# A nanobody against a bacterial ricin B lectin domain

The target was a bacterial ricin B lectin domain-containing protein: MKPFFILAVAFLSTTSTVVQSAETENIAEVMLAASLDESRGYCLDIAGGKGALAPIERGLQAHTCYNYTGEILEDQGFDLSLISKGVFRISYFDVCMSASSLEQNASLQLEECNSSETQQFELKDNGQLSLNGAPNLCVTVDGENKKEGRGGTPVHVMRPVSLQLCDDSKSDYQQWIIKSL

The starting binder was a 124-residue nanobody: QVKLEESGGGSVQTGGSLRLTCAASGRTPIPRDMGWFRQAPGKEREFVSGINRSGRRKGYADSVKGRFTISRDNAKNTVDLQMNSLKPEDTAIYYCAASEKSRTLDNEKYYPYWGQGTQVTVSS

Computed backbone of the complex, before any changes:
């Protein structure tokens, strides 16, 4: 009688349970309504982004939007639930868009969220994004100064943003839409 | 006032693992940003890892990416650093740091609160 050795190699397929965080927040891009020179659009973005290590003290710029990839990048992800209340919080970083002053040419900074008039904005029906503390000032993309980034195909582009007088003749630079996925 | 206390340091061989814990105490609100920094003999203190209040934003120094994992438990008011695949170069005093504000995670200037440090020694 010959012993039959059946080597049953049981491959235990360990399915890694991906613990998907229940913290996929309801986020949106704040996108310039006009394309300008960038068919992928311009979105409010943390300047000098490095993912979780982004230098948030540099504030906001306009940068090629990421929705064309099927995702919203953390540097461009605003809390959709707060926008209707005039608050522009970047959820991943837990900071709010804040005017550096109530004056023309003020930069858009990222600060701890508070109730100040420098952090309260109104997205008007015509797409203008005005500062409640200075309602004649609108979030405005620079029409002259463009830089190329290091990534993207085609390469991504960025432009400065600032508060400028609200001006219907500048609608291509001052009108914004909220773009969710 | 936030008081920070590190634990879990010690000696391990190359390829080993350690888990550091930082416990925050006091009557202040839960710290917003928390981080780990380290200082090896004869070197300046350097960023290791940082985490925001929700735990969603996690940052790592390039030298530790893929080997170290930061996490926090806000119910226990703790932050943990799981250190895997340890190398002799990871030998340092590890400091916990905390801030009441959301800032850039890897800039030690933004952390007003610091622990006393815990020694990690990785032998070959």

The site combined the target's loop residues Ala52 to Pro55, helical Ile56, Glu57, Tyr92 and Phe93, and the acidic Asp94, Glu111 and Glu112. Numbering runs sequentially along each chain, without an antibody scheme. All structures and binding effects here were predicted by computer, and none was measured.

Each trial mutated the template, meaning the best binder up to that point.

## Around the target's Glu57 and Glu112

Trial 1 applied R32L + L105W, and recognition of the target was predicted to deteriorate sharply. The binder's Arg32, in CDR1, had formed salt bridges with the target's Asp94 and Glu112, while its Leu105, in CDR3, only grazed the target's Ala52 and Leu53. No reliable complex emerged. Leucine cannot pair with carboxylates, though the bulky tryptophan may also have been responsible.

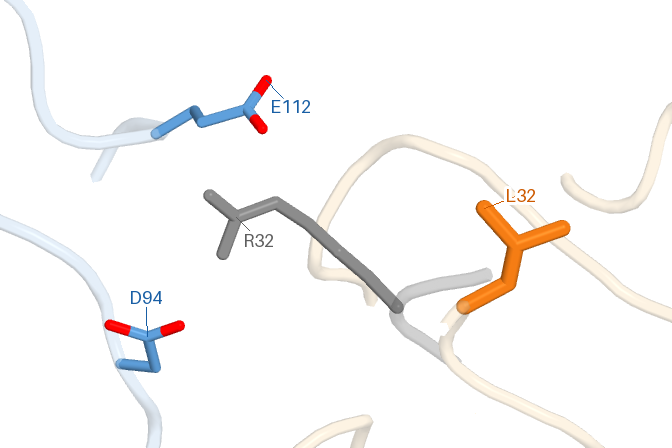
R32L overlaid on the template's pose near the target's Asp94 and Glu112, with the old side chain gray, the new one orange and target residues blue. These views use one predicted model apiece and draw its polar contacts as dashes; the text counts only contacts that most of the models share.

When K58F + R103H was applied in trial 2, modelled binding weakened greatly and the pose became uncertain. The binder's Lys58 (CDR2) had brushed the target's Ala52 and Tyr92, and its Arg103 (CDR3) the target's Ile56 and Glu111. Such light contacts explain little, although losing two positive charges near an acidic surface may have mattered.

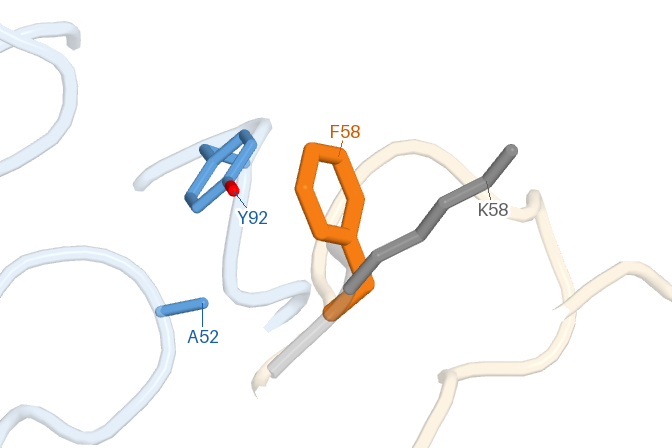
K58F on the template's pose, beside the target's Ala52 and Tyr92.

In trial 3, D106G + Y110F left the predicted hold tighter, and the pair entered the template. In the binder's CDR3, Asp106 had packed against the target's Leu53, which glycine barely reached, and Phe110 lay against the target's Glu57 as tyrosine had. Removing a carboxylate from beside a hydrophobic residue plausibly helped, outweighing a lost salt bridge between the binder's Arg53 and the target's Asp94.

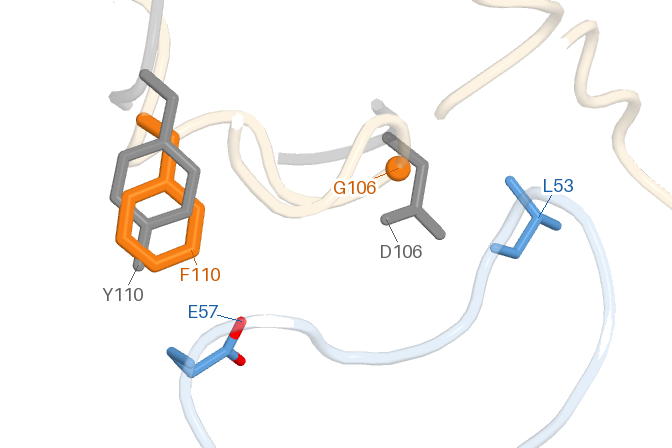
D106G + Y110F with the target's Leu53 and Glu57.

The predicted effect of K101I + F110M, in trial 4, was much weaker binding. The binder's Lys101 (CDR3) had just reached the target's Glu112, and its Phe110 had rested on the target's Glu57. The variant found no dependable pose, perhaps for want of the charge or the flat ring.

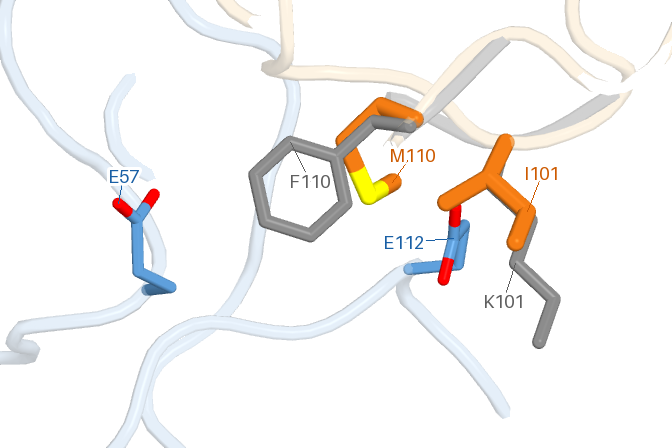
K101I + F110M on the template's pose, with the target's Glu57 and Glu112.

With S102G + T104A in trial 5, the computed hold loosened drastically, leaving no trustworthy pose. In CDR3, the binder's Ser102 backbone had hydrogen-bonded to the target's Glu112. Its Thr104 had packed on the target's Pro55 and hydrogen-bonded to Glu57 and the Ile56 backbone. Alanine lacks the hydroxyl, and glycine may have made the loop too mobile.

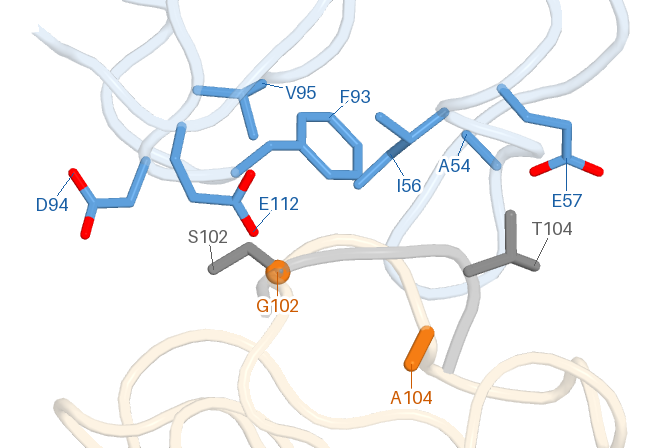
S102G + T104A on the template's pose, near the target's Ile56, Glu57 and Glu112.

Trial 6 introduced T104P + F110L, and predicted recognition deteriorated severely. Both binder positions had contacted the target's Glu57, and neither replacement could be placed with confidence. Proline offers no hydrogen-bond donor and constrains the backbone, while leucine, like methionine earlier, lacks an aromatic face.

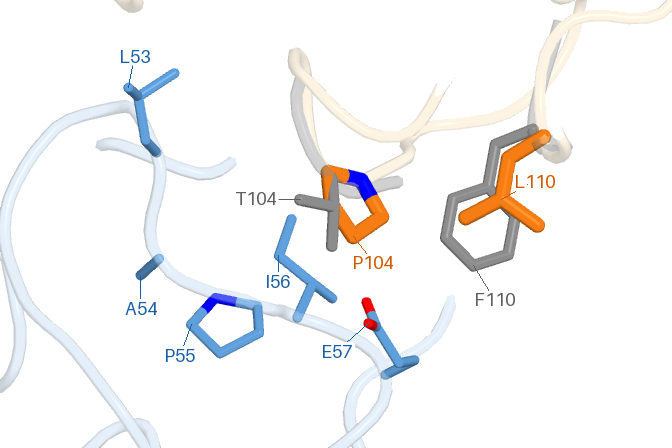
T104P + F110L on the template's pose, beside the target's Pro55, Ile56 and Glu57.

## Along the target's Ala52 loop and Tyr92

When N52L + L105W was applied in trial 7, binding was expected to weaken greatly. In this template the binder's Asn52 (CDR2) only skimmed the target's Tyr92, and its Leu105 the target's Ala52 and Leu53. The complex became ill-defined, possibly because there was little room for a greasier or larger side chain at these positions.

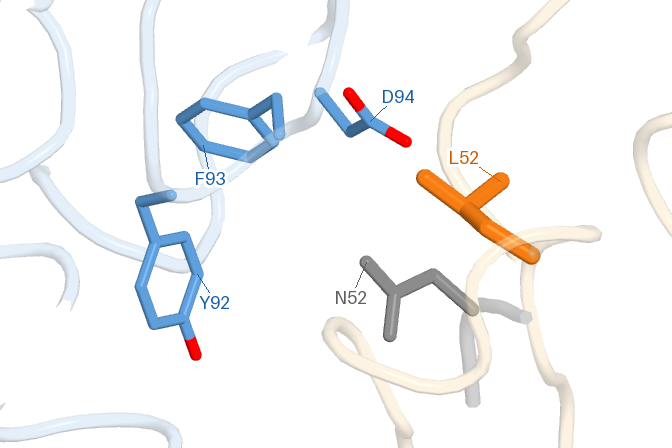
N52L near the target's Tyr92, Phe93 and Asp94.

In trial 8, K101S + T104S left the modelled hold far looser, with no settled pose. Serine kept a hydroxyl at binder position 104 but lacked threonine's methyl group, which may have supported packing on the target's Pro55. The binder also lost Lys101's charge near the target's Glu112, so the cause remained ambiguous.

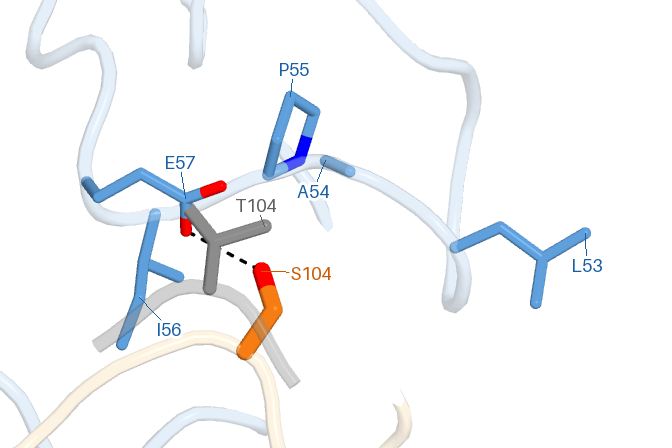
T104S beside the target's Pro55, Ile56 and Glu57.

The expected effect of G59S + G106Q, in trial 9, was much weaker binding. The binder's Gly59 (CDR2) and Gly106 had both lightly touched the target's Leu53, the former also reaching Ala52. No convincing arrangement was found, and added side chains may have crowded this close approach.

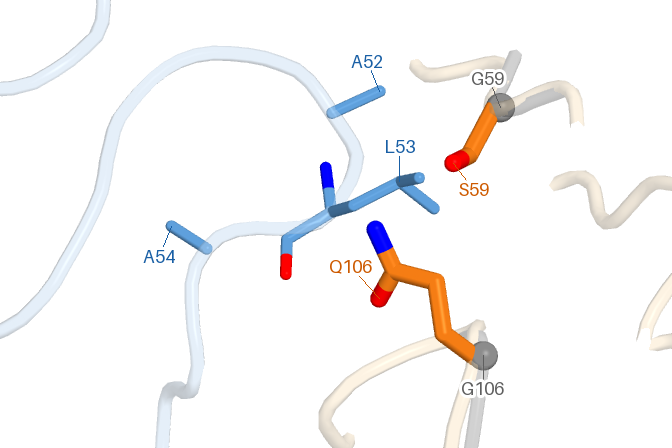
G59S + G106Q on the template's pose, with the target's Ala52, Leu53 and Ala54.

## CDR2 and its neighbours

With P31L + R56K in trial 10, the predicted hold tightened, and both mutations were kept. Binder position 31 (CDR1) made no lasting contact before or after. In CDR2, Arg56 had formed a salt bridge with the target's Glu25, whereas lysine sat near the target's like-charged Arg89, which hardly explains a gain. The benefit may have been indirect: the binder's Asn52 regained a hydrogen bond to the target's Tyr92 backbone, and its Arg103 now packed on the target's Glu57.

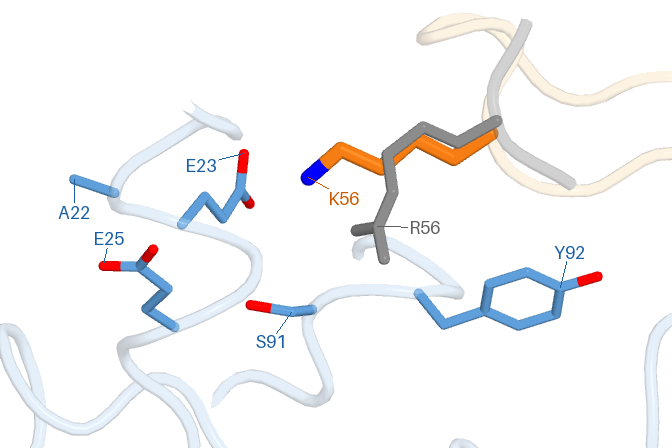
R56K with the target's Glu23, Glu25, Ser91 and Tyr92.

Trial 11 introduced S54T + P112N, and recognition was computed to improve, making this the template. The binder's Ser54 (CDR2) had made no persistent contact, but threonine packed against the target's Asp94, presumably helped by its extra methyl group. Binder position 112 (CDR3) stayed off the interface, though an effect on loop shape could not be excluded.

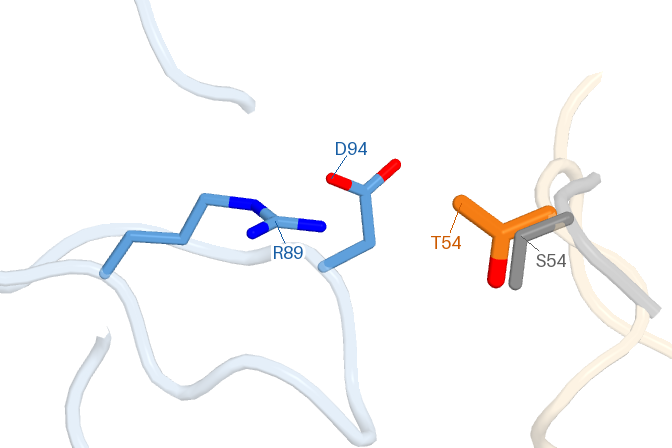
S54T near the target's Arg89 and Asp94.

When N52G + S99A was applied in trial 12, modelled binding strengthened, and both were carried forward. Glycine gave up the hydrogen bond from the binder's Asn52 to the target's Tyr92 backbone, and binder position 99 (CDR3) had no steady contact in either form. However, the binder's Leu105 now packed properly on the target's Ala52 and Leu53. Freeing space at binder position 52 may have let the loops settle, consistent with leucine's poor showing there.

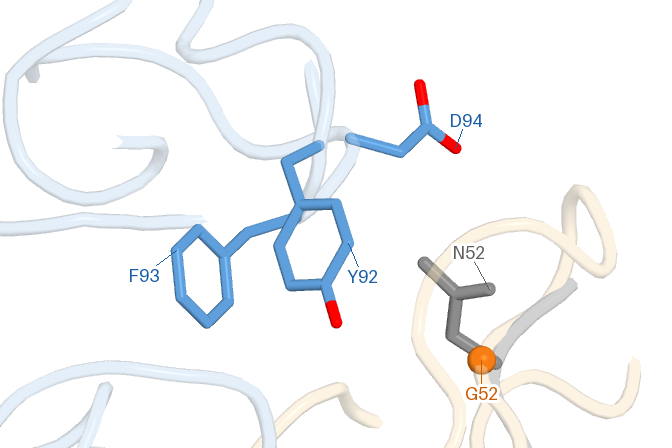
N52G near the target's Tyr92, Phe93 and Asp94.

## The target's Leu53 and Asp94

In trial 13, K101H + L105P left the predicted hold far looser and the pose unresolved. The binder's Lys101 had packed on the target's Glu112, and its Leu105 on the target's Ala52 and Leu53. Histidine is mostly uncharged, and proline could have both shortened the hydrophobic reach and distorted CDR3.

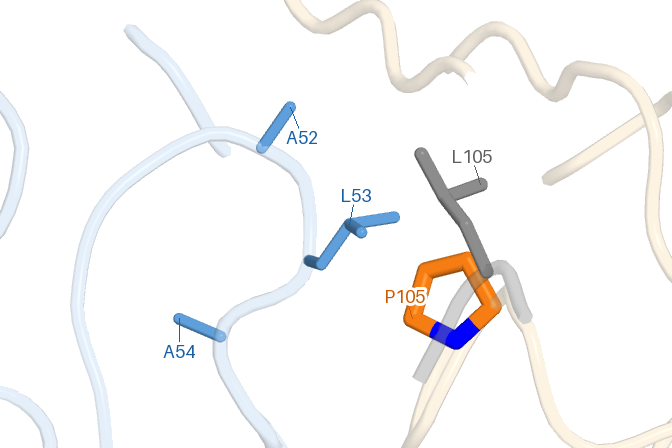
L105P on the template's pose, beside the target's Ala52, Leu53 and Ala54.

The computed effect of R32L + G59K, in trial 14, was much weaker binding, with no credible complex. The binder's Arg32 had bridged the target's Asp94 and Glu112 and hydrogen-bonded to the Asp94 backbone, none of which leucine's side chain can do. Lysine at binder position 59 may also have crowded the target's Ala52 and Leu53, which glycine had just touched.

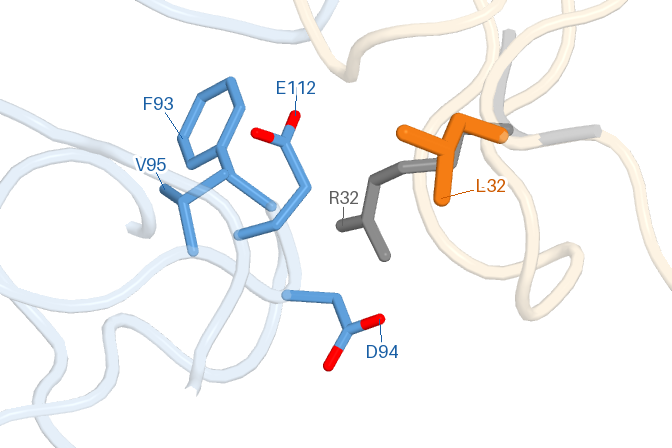
R32L on the template's pose, near the target's Phe93, Asp94 and Glu112.

With K56D + L105W in trial 15, the computed hold loosened sharply and the placement became unreliable. The binder's Lys56 had only glanced off the target's Ser91 and Tyr92, but aspartate reversed its charge near an acidic surface. Tryptophan again replaced the binder's Leu105, by now packed on the target's Ala52 and Leu53, and may have been too large.

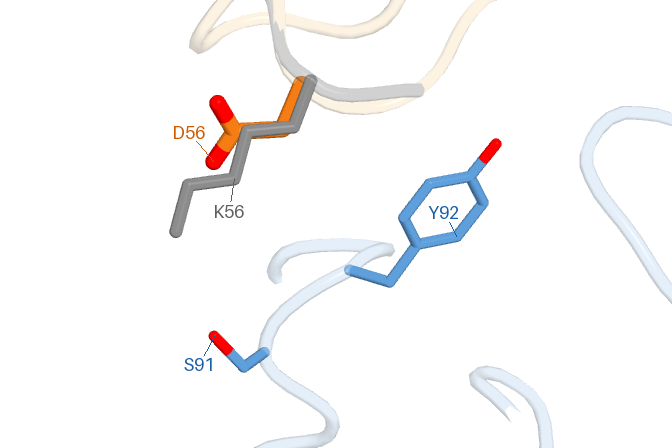
K56D on the template's pose, with the target's Ser91 and Tyr92.

Trial 16 applied R53L + G59D, and recognition was predicted to deteriorate severely, without a well-defined pose. The binder's Arg53 (CDR2) had recovered its salt bridge with the target's Asp94, which leucine could not form. An earlier template had tolerated losing that bridge, so aspartate at binder position 59, beside the target's nonpolar Ala52 and Leu53, was also a suspect.

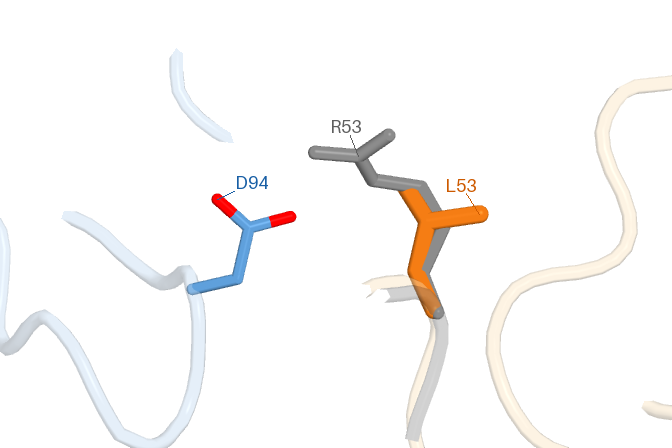
R53L on the template's pose, beside the target's Asp94.

## What the target wants from a binder

The best design came from trial 12 and carried P31L + N52G + S54T + R56K + S99A + D106G + Y110F + P112N. It had a confidently modelled interface and was predicted to bind far better than the start.

Its sequence was: QVKLEESGGGSVQTGGSLRLTCAASGRTPILRDMGWFRQAPGKEREFVSGIGRTGKRKGYADSVKGRFTISRDNAKNTVDLQMNSLKPEDTAIYYCAAAEKSRTLGNEKFYNYWGQGTQVTVSS

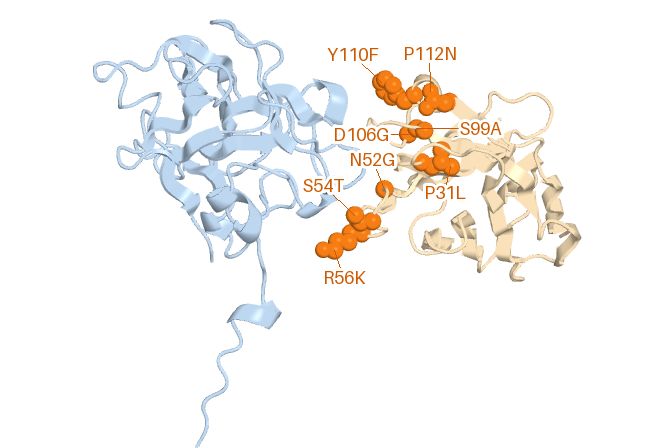
The whole final complex, with the target pale blue, the binder pale orange and side chains that differ from the start as orange spheres.

Mutations always came in pairs, so preferences at single positions remain inferences. The predictions favored positive side chains facing the target's acidic patch: the binder's Arg32 at Asp94 and Glu112, Arg53 at Asp94, Arg103 at Glu111 and Glu112, and Lys101 against Glu112. The binder's Thr54 and the backbone of its Ser102 added contacts there. At the target's Glu57, they favored a hydrogen-bonding threonine at binder position 104 and an aromatic ring at 110.

The target's Ala52 and Leu53 suited a medium-sized hydrophobe, the binder's Leu105, with glycines at binder positions 52, 59 and 106. Two binder residues that were never varied also carried the interface. Framework Phe47 packed on the target's Leu53, and Arg57 hydrogen-bonded to the backbone of the target's Ala52 and Ala54 while packing on Ile56, Tyr92 and Phe93.

The predictions argued against stripping the binder's positive charges, enlarging its Gly59 or Gly106, replacing its Thr104, giving up the ring at 110, or putting tryptophan or proline at 105.